Mutating a minibinder against a DUF1801 domain-containing protein

The surface covered by the binder had two parts: a helical stretch near the N-terminus of the target, a DUF1801 domain-containing protein, and a patch of strands and loops further along its chain. The binder was a 67-residue miniprotein with three helices.

Target sequence: MADDEKNFSAEEREAMKEAAADKRKSRSRARKTPEDVRAEGLADLEAAIAKLPDAGDRELSAALHDLVSEVAPELVPRTYYGMPAWGKDGKVLCFFQPASKFKARYGTFGFEPISNLDDGTMWPTAYALLDLSASNRTLLSERIRLAAS

Starting binder: MKLTPEERALLERFRAIARQIIKSGVTDLMEARAAFDRVAREHPGVDPDTVELFRNVYISIVLRAAR

Here is the predicted structure of the unmutated complex.
Amino acid sequence: MADDEKNFSAEEREAMKEAAADKRKSRSRARKTPEDVRAEGLADLEAAIAKLPDAGDRELSAALHDLVSEVAPELVPRTYYGMPAWGKDGKVLCFFQPASKFKARYGTFGFEPISNLDDGTMWPTAYALLDLSASNRTLLSERIRLAAS
Amino acid sequence: MKLTPEERALLERFRAIARQIIKSGVTDLMEARAAFDRVAREHPGVDPDTVELFRNVYISIVLRAAR
């Protein structure tokens, strides 16, 4: 308590509390059935999308959730640092970083190291994403399907 | 919270990385995580759960600073 105040800023202490709460939630889910974990993760993802202040980000995030559900239904919806994400075997496989939440001029759809994307000595692990046009949808569908395989 | 010397050393390095990222004005979740993980590999005496906690703390701080 007093040591924490000497060693850590208020911002660091708040982030520590948030991280500890997230970890307790993750441990609780490890003891649940797959069906319960999926239902809870879906609720978390839907709530995270609903909280996004920008309508465009909400629409894109929802469209991405529909896309992932279509091409890789085995992935489990969840959140990752308050962002939409999809997991495999209890780990985040891919995520969407909305533009407005991070003051960026584009959203980012990214893939974590457990993704089955290795290809020689170089491969893409993230995309700047402004919309889910037909061509973007086709490319992302292929990448998500491969990542989840 | 009480930290072992090894845990404190890792925390201080993570703090320095976070300050660097914020100062640069460039925020990318994958790059930030990679930077923390690279340093964590130099501290094998810190258990993985503690590394994960510290990583999550400073990623959260970095992402909030990007707002």

All structures and binding changes were computed, and none was checked by measurement. Each round mutated the running best and was judged against it.

1. With Ser60→Arg in place, the binder was predicted to far outbind the starting design, which could not be placed reliably on the target. The new arginine, in helix 3, lay against the target's Glu18 and Ala19 and formed a salt bridge with its Asp22. A long, positive side chain plausibly gave the binder an anchor on this acidic helix. The variant became the running best.

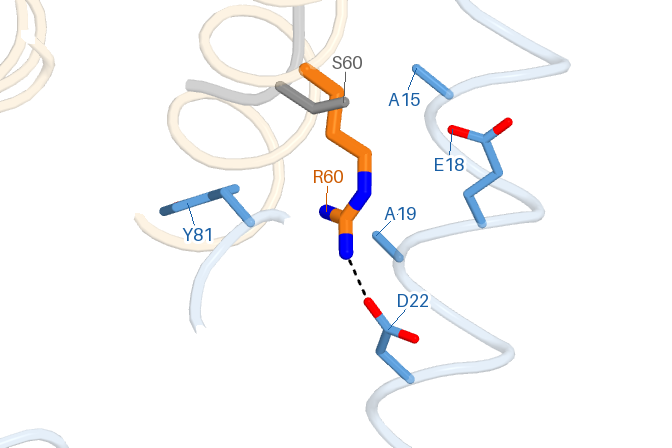
Ser60→Arg beside the target's Glu18, Ala19 and Asp22, with the old side chain gray, the new one orange and target residues blue. Dashes in these pictures mark polar contacts in a single prediction; the text follows the consensus of the predictions, so the two can differ.

2. Two mutations were made together, Arg8→Thr in helix 1 and Thr27→Val in the following loop, and predicted binding was essentially unchanged. Position 8 gave up its hydrogen bond to the target's Asn7. Position 27 traded a backbone hydrogen bond to the target's Gln97 for nonpolar contact with Phe102, and the binder's Arg60 reached the target's Tyr81. Gains and losses may have cancelled. Neither mutation was kept.

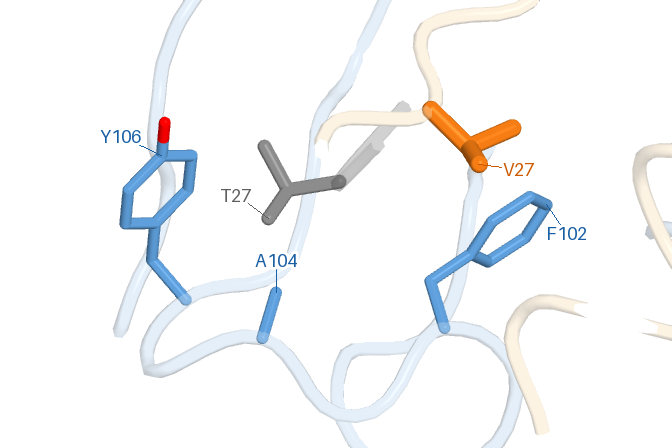
Thr27→Val with the target's Phe102, Ala104 and Tyr106.

3. The binder bearing Arg33→Lys and Tyr58→Phe outperformed the running best in the prediction. In helix 2, lysine preserved arginine's hydrogen bond to the target's Tyr80 and salt bridge with Glu112. In helix 3, phenylalanine still rested against the target's Glu12, without tyrosine's hydrogen bond. The binder's Leu53, Val57 and Arg60 gained contact with the target's Met16, Glu12 and Tyr81 respectively, while its Ile61 left the target's Ala15. Helix 3 may have seated better, but neither mutation could be credited alone. Both were carried forward.

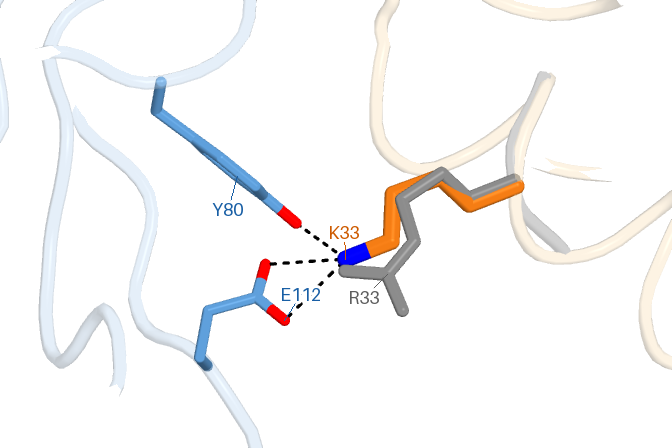
Arg33→Lys with the target's Tyr80 and Glu112.

4. The computed effect of Leu53→Ile and Leu63→Phe, both in helix 3, was a large reduction in binding. Ile53 lost leucine's contact with the target's Met16, whereas Phe63 still met the target's Tyr81 and Phe102. The binder's Arg60 lost the target's Tyr81, and its Ile61 regained Ala15. Either the altered branching or the bulkier ring could have shifted the helix. The pair was discarded.

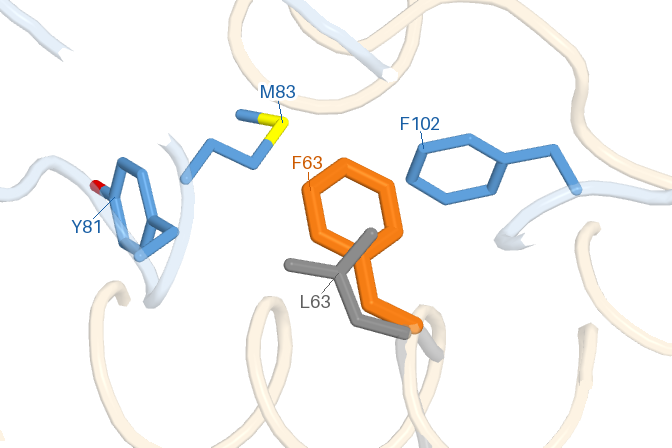
Leu63→Phe with the target's Tyr81, Met83 and Phe102.

5. The Val26→Ile variant's predicted affinity was about the same as that of the running best. This loop valine had only grazed the target's Phe102, and isoleucine made no lasting contact. The position seemed too peripheral for an extra carbon to matter, and valine stayed.

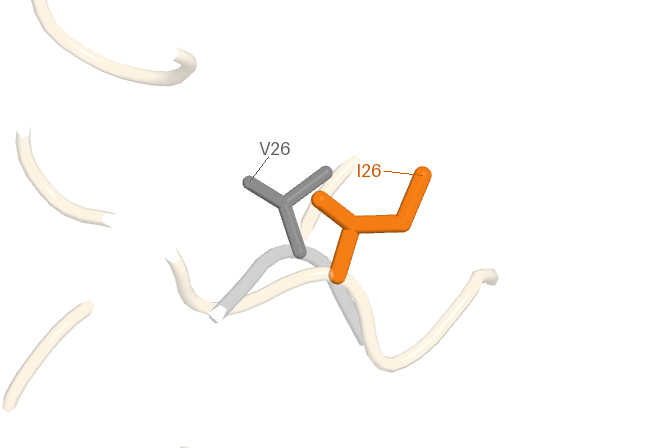
Val26→Ile, with no target residue near enough to be drawn.

6. The modelled interaction of the Arg60→Lys variant roughly kept the strength of the running best. Lysine retained the salt bridge with the target's Asp22 and lay along Glu18 and Ala19, but lost the Glu18 salt bridge and the contacts with Ala15 and Tyr81. The binder's Val26 replaced Thr27 against the target's Phe102, and its Leu53 lost the target's Met16. A positive charge reaching the target's Asp22 appeared to be enough. Arginine was retained.

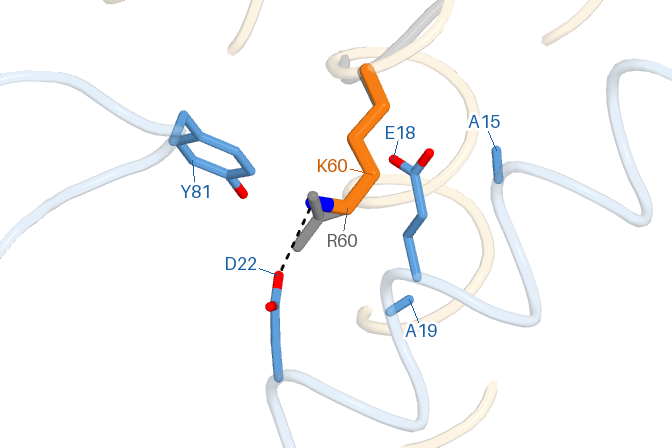
Arg60→Lys with the target's Ala15, Glu18, Ala19, Asp22 and Tyr81.

7. With Ile61→Ala and Arg67→Glu in place, the binder was predicted to fall far below the running best. In helix 3, Ile61 had leaned on the target's Glu11 and Glu12, and alanine only brushed Glu11. At the binder's C-terminus, Glu67 turned a like-charge encounter with the target's Lys101 into a salt bridge. The binder's Met1 and Leu3 lost the target's Phe8, and its Arg60 lost Tyr81. Lost packing may have outweighed the new charge pair, though the mutations were not separated. Neither was kept.

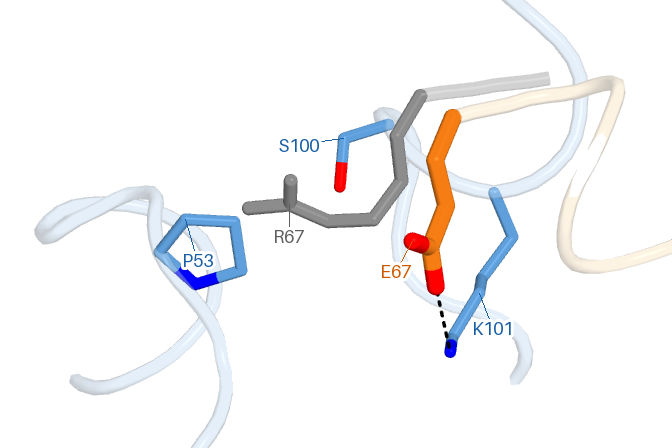
Arg67→Glu with the target's Pro53, Ser100 and Lys101.

8. Asp28→Gln was made in the loop before helix 2, and the outcome for predicted binding was a large improvement. Aspartate had made only glancing contact with the target's Gln97 and Phe102, while glutamine hydrogen-bonded to the target's Thr108. The longer, neutral amide probably reached a partner that aspartate could not. The binder's Leu63 also gained the target's Met83, although its Thr27 and Ala66 left the target's Phe102. This variant became the running best.

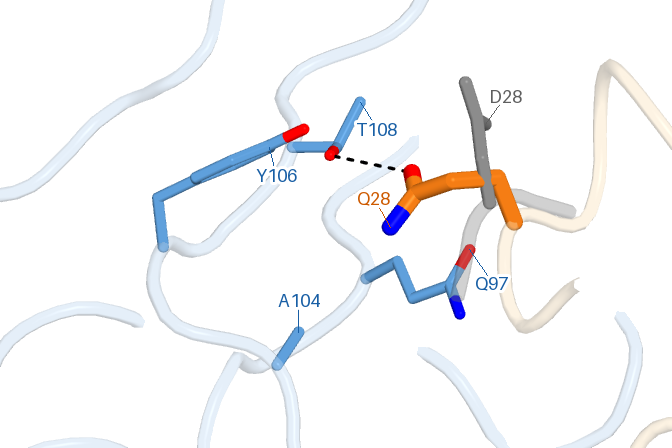
Asp28→Gln with the target's Gln97, Ala104, Tyr106 and Thr108.

9. The binder bearing Arg15→Ala and Leu29→Ile was predicted to perform far worse than the running best, and no longer had a trustworthy position on the target. In helix 1, Arg15 had formed a salt bridge with the target's Glu12 and a hydrogen bond to the Asn7 backbone. In helix 2, Leu29 had nestled among the target's Tyr80, Tyr81, Met83 and Phe95, its backbone bonded to Gln97. Both parts of the interface were disturbed at once, so the responsible mutation remained unknown. Both were dropped.

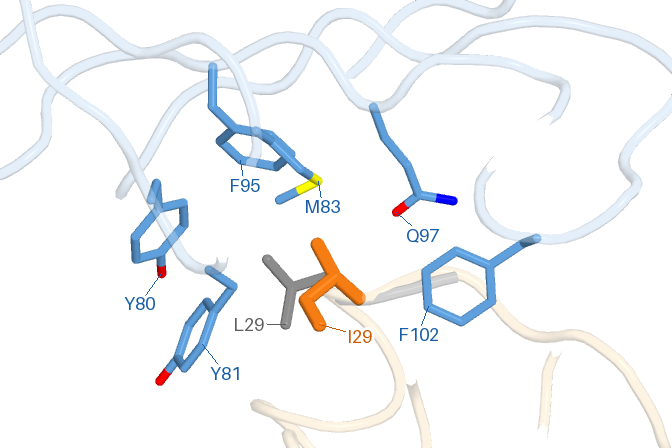
Leu29→Ile with the target's Tyr80, Tyr81, Met83, Phe95 and Gln97.

10. The effect of Ile59→Met on computed binding was a large reduction. Either side chain in helix 3 contacted the target's Tyr81, so the local contact did not explain the result. Elsewhere, the binder's Gln28 lost its hydrogen bond to the target's Thr108, and its Lys33 parted from the target's Tyr80 and Glu112. The longer, flexible methionine may have displaced helix 2. Isoleucine stayed.

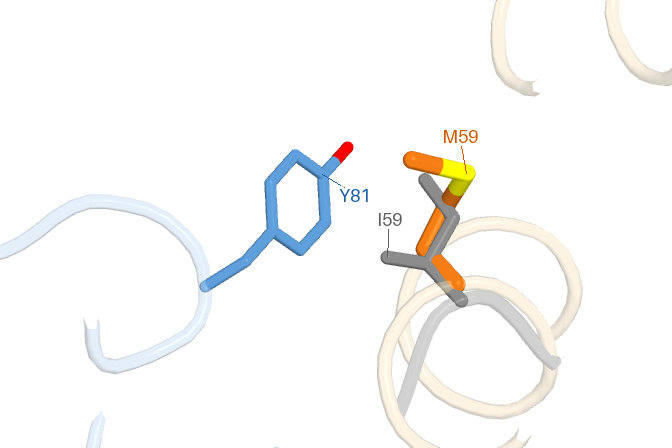
Ile59→Met with the target's Tyr81.

11. The Arg60→His variant's predicted affinity decreased sharply. Histidine hydrogen-bonded to the target's Glu18 and still touched Tyr81, but lost the salt bridges with Glu18 and Asp22 and the contacts with Ala15 and Ala19. The binder's Ile61 gained the target's Ala15, and its Leu53 lost Met16. Shorter and mostly uncharged, histidine apparently lacked the reach and charge that arginine and lysine shared. It was rejected.

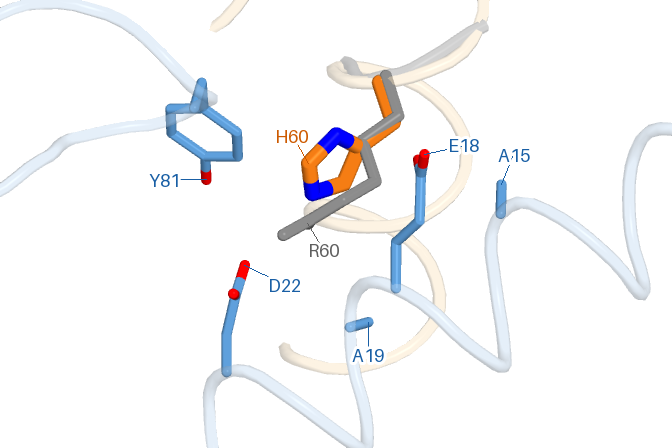
Arg60→His with the target's Ala15, Glu18, Ala19, Asp22 and Tyr81.

12. The modelled interaction of the variant carrying Leu3→His and Arg64→Lys lost much strength against the running best. In the binder's N-terminal loop, His3 kept leucine's contact with the target's Phe8 but not with Asn7. The binder's Met1 lost both of those residues, and its Arg8 no longer bonded to the target's Asn7. In helix 3, Lys64 preserved the salt bridge with the target's Glu18, and Ile61 gained the target's Ala15. The losses clustered at the N-terminus, suggesting histidine as the cause without isolating it. Neither mutation was kept.

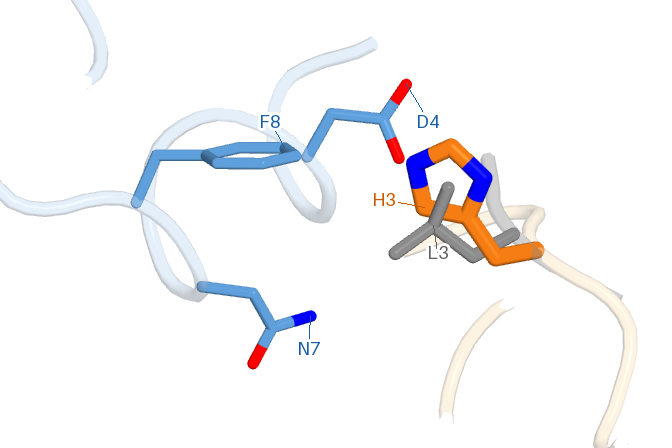
Leu3→His with the target's Asp4, Asn7 and Phe8.

13. With Gln28→Leu in place, the binder was expected to bind far more weakly than the running best. Leucine could not make glutamine's hydrogen bond to the target's Thr108 and only skimmed that residue and Gln97. The binder's Met30 lost the target's Thr125 and its Arg60 lost Ala19 and Tyr81, while its Ala66 regained Phe102. Taken with round 8, this suggested that the position needed a polar group with sufficient reach, beyond simply being uncharged. Glutamine stayed.

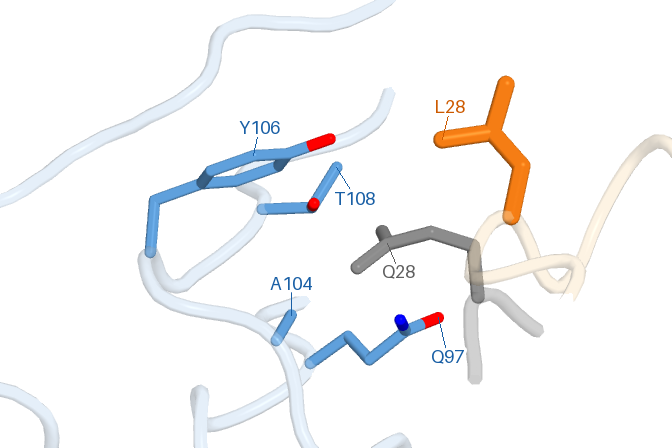
Gln28→Leu with the target's Gln97, Ala104, Tyr106 and Thr108.

14. Leu29→Glu was made in helix 2, and the outcome for predicted binding was a steep decline. The contacts with the target's Tyr80, Tyr81, Met83 and Phe95 disappeared, as did the backbone bond to Gln97, and the carboxylate sat near the target's like-charged Glu112. The binder's Met30 lost the target's Thr125, and its Arg60 lost Tyr81 and the Glu18 salt bridge. A charge was probably a poor fit for this largely aromatic cluster. Leucine was retained.

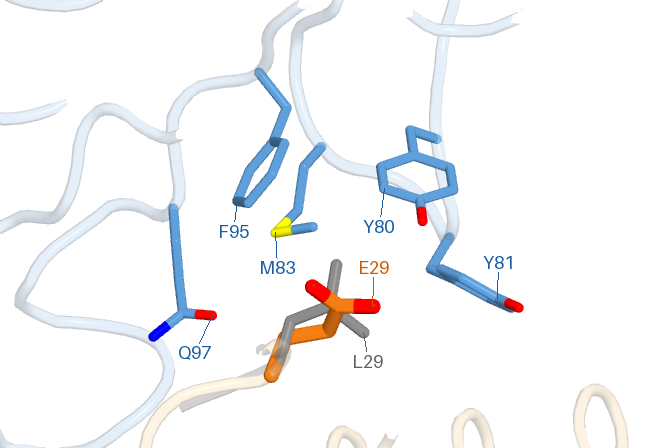
Leu29→Glu with the target's Tyr80, Tyr81, Met83, Phe95 and Gln97.

15. The binder bearing Ile61→Glu greatly underperformed the running best in the prediction. Glutamate still touched the target's Glu11, but brought a like charge close to it and lost isoleucine's contact with Glu12. The binder's Leu3 lost the target's Phe8, and its Arg60 lost Ala19 and Tyr81. Repulsion likely compounded a loss of nonpolar packing, which alanine had also suffered in round 7. The mutation was dropped.

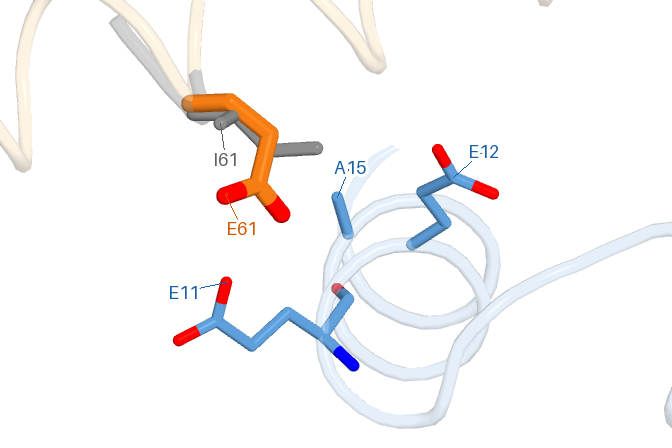
Ile61→Glu with the target's Glu11, Glu12 and Ala15.

16. The computed effect of Arg60→Asp on binding was a large reduction. Aspartate touched only the target's Ala15 and could not pair with Glu18 or Asp22. The binder's Gln28 gained packing against the target's Thr108, and its Val62 and Ala66 against Phe102, but its Met30 and Leu63 lost the target's Thr125 and Tyr81 respectively. A short, negative side chain seemed ill suited to the acidic helix, and arginine stayed.

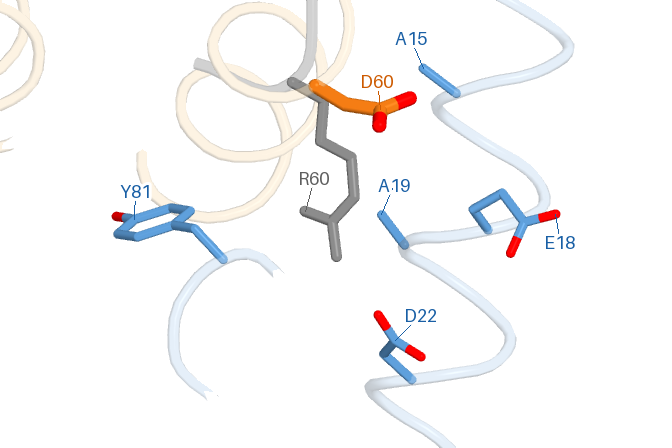
Arg60→Asp with the target's Ala15, Glu18, Ala19, Asp22 and Tyr81.

17. The Lys33→Val variant's predicted affinity fell steeply. Valine lost the hydrogen bond to the target's Tyr80 and the salt bridge with Glu112, and only grazed Tyr81. The binder's Gln28, Val62 and Ala66 made the same gains as in round 16, while its Met30 lost the target's Thr125 and its Arg60 lost Ala19 and Tyr81. Since arginine and lysine had both made the polar contacts, length and positive charge were the likely requirements. Lysine was retained.

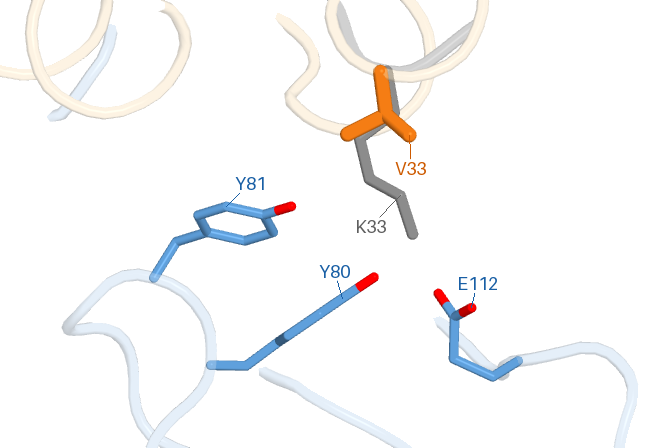
Lys33→Val with the target's Tyr80, Tyr81 and Glu112.

18. The modelled interaction of the Phe58→Lys variant was far weaker than that of the running best. Lysine replaced the ring's packing against the target's Glu12 with a salt bridge, while the binder's Met30 and Leu63 lost the target's Thr125 and Met83 respectively. An aromatic ring, whether tyrosine or phenylalanine, may have supported helix 3 in a way that a charge pair could not. Phenylalanine stayed.

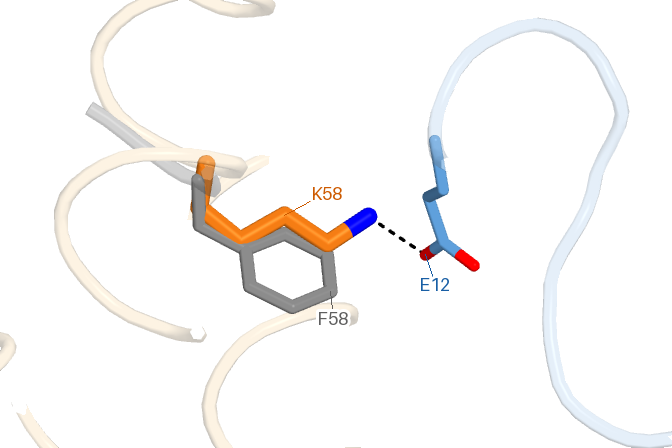
Phe58→Lys with the target's Glu12.

The best design overall came from round 8 and carried Asp28→Gln, Arg33→Lys, Tyr58→Phe and Ser60→Arg. It was predicted to bind far better than the starting design, with a confidently modelled interface.

Final binder: MKLTPEERALLERFRAIARQIIKSGVTQLMEAKAAFDRVAREHPGVDPDTVELFRNVFIRIVLRAAR

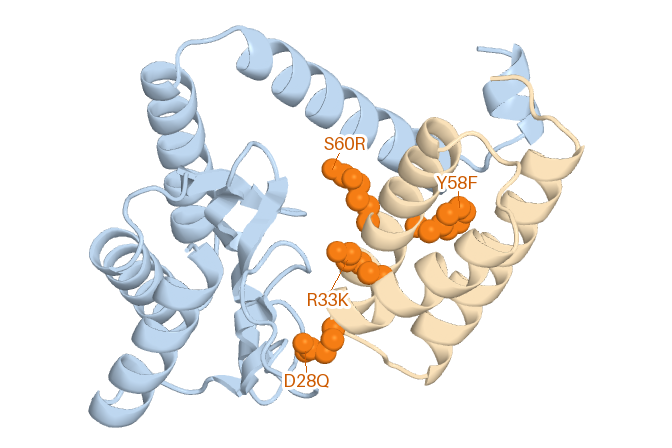
The whole final complex, with the target pale blue, the binder pale orange and the side chains that differ from the start as orange spheres.

Along the target's acidic helix, the predictions favored a long, positive side chain at binder position 60, arginine or lysine, reaching the target's Asp22. Beside it they favored nonpolar bulk, with Ile61 against the target's Glu11 and Glu12 and an aromatic ring at binder position 58. On the strands and loops, they favored the binder's Leu29 in the cluster formed by the target's Tyr80, Tyr81, Met83 and Phe95, with Ile59 also meeting the target's Tyr81. Flanking these, they favored glutamine at binder position 28 for the target's Thr108, and lysine or arginine at 33 for the target's Tyr80 and Glu112. The binder's Leu3, Arg15, Leu53 and Leu63 also lay in the interface, but were mutated only in pairs, leaving their individual importance uncertain.

The predictions disfavored acids at binder positions 29, 60 and 61, and short or nonpolar replacements for the polar anchors at 28, 33 and 60. They also disfavored trading packing for an apparently complementary charge, as at 58, and even a nonpolar swap such as methionine at 59 carried a large predicted cost.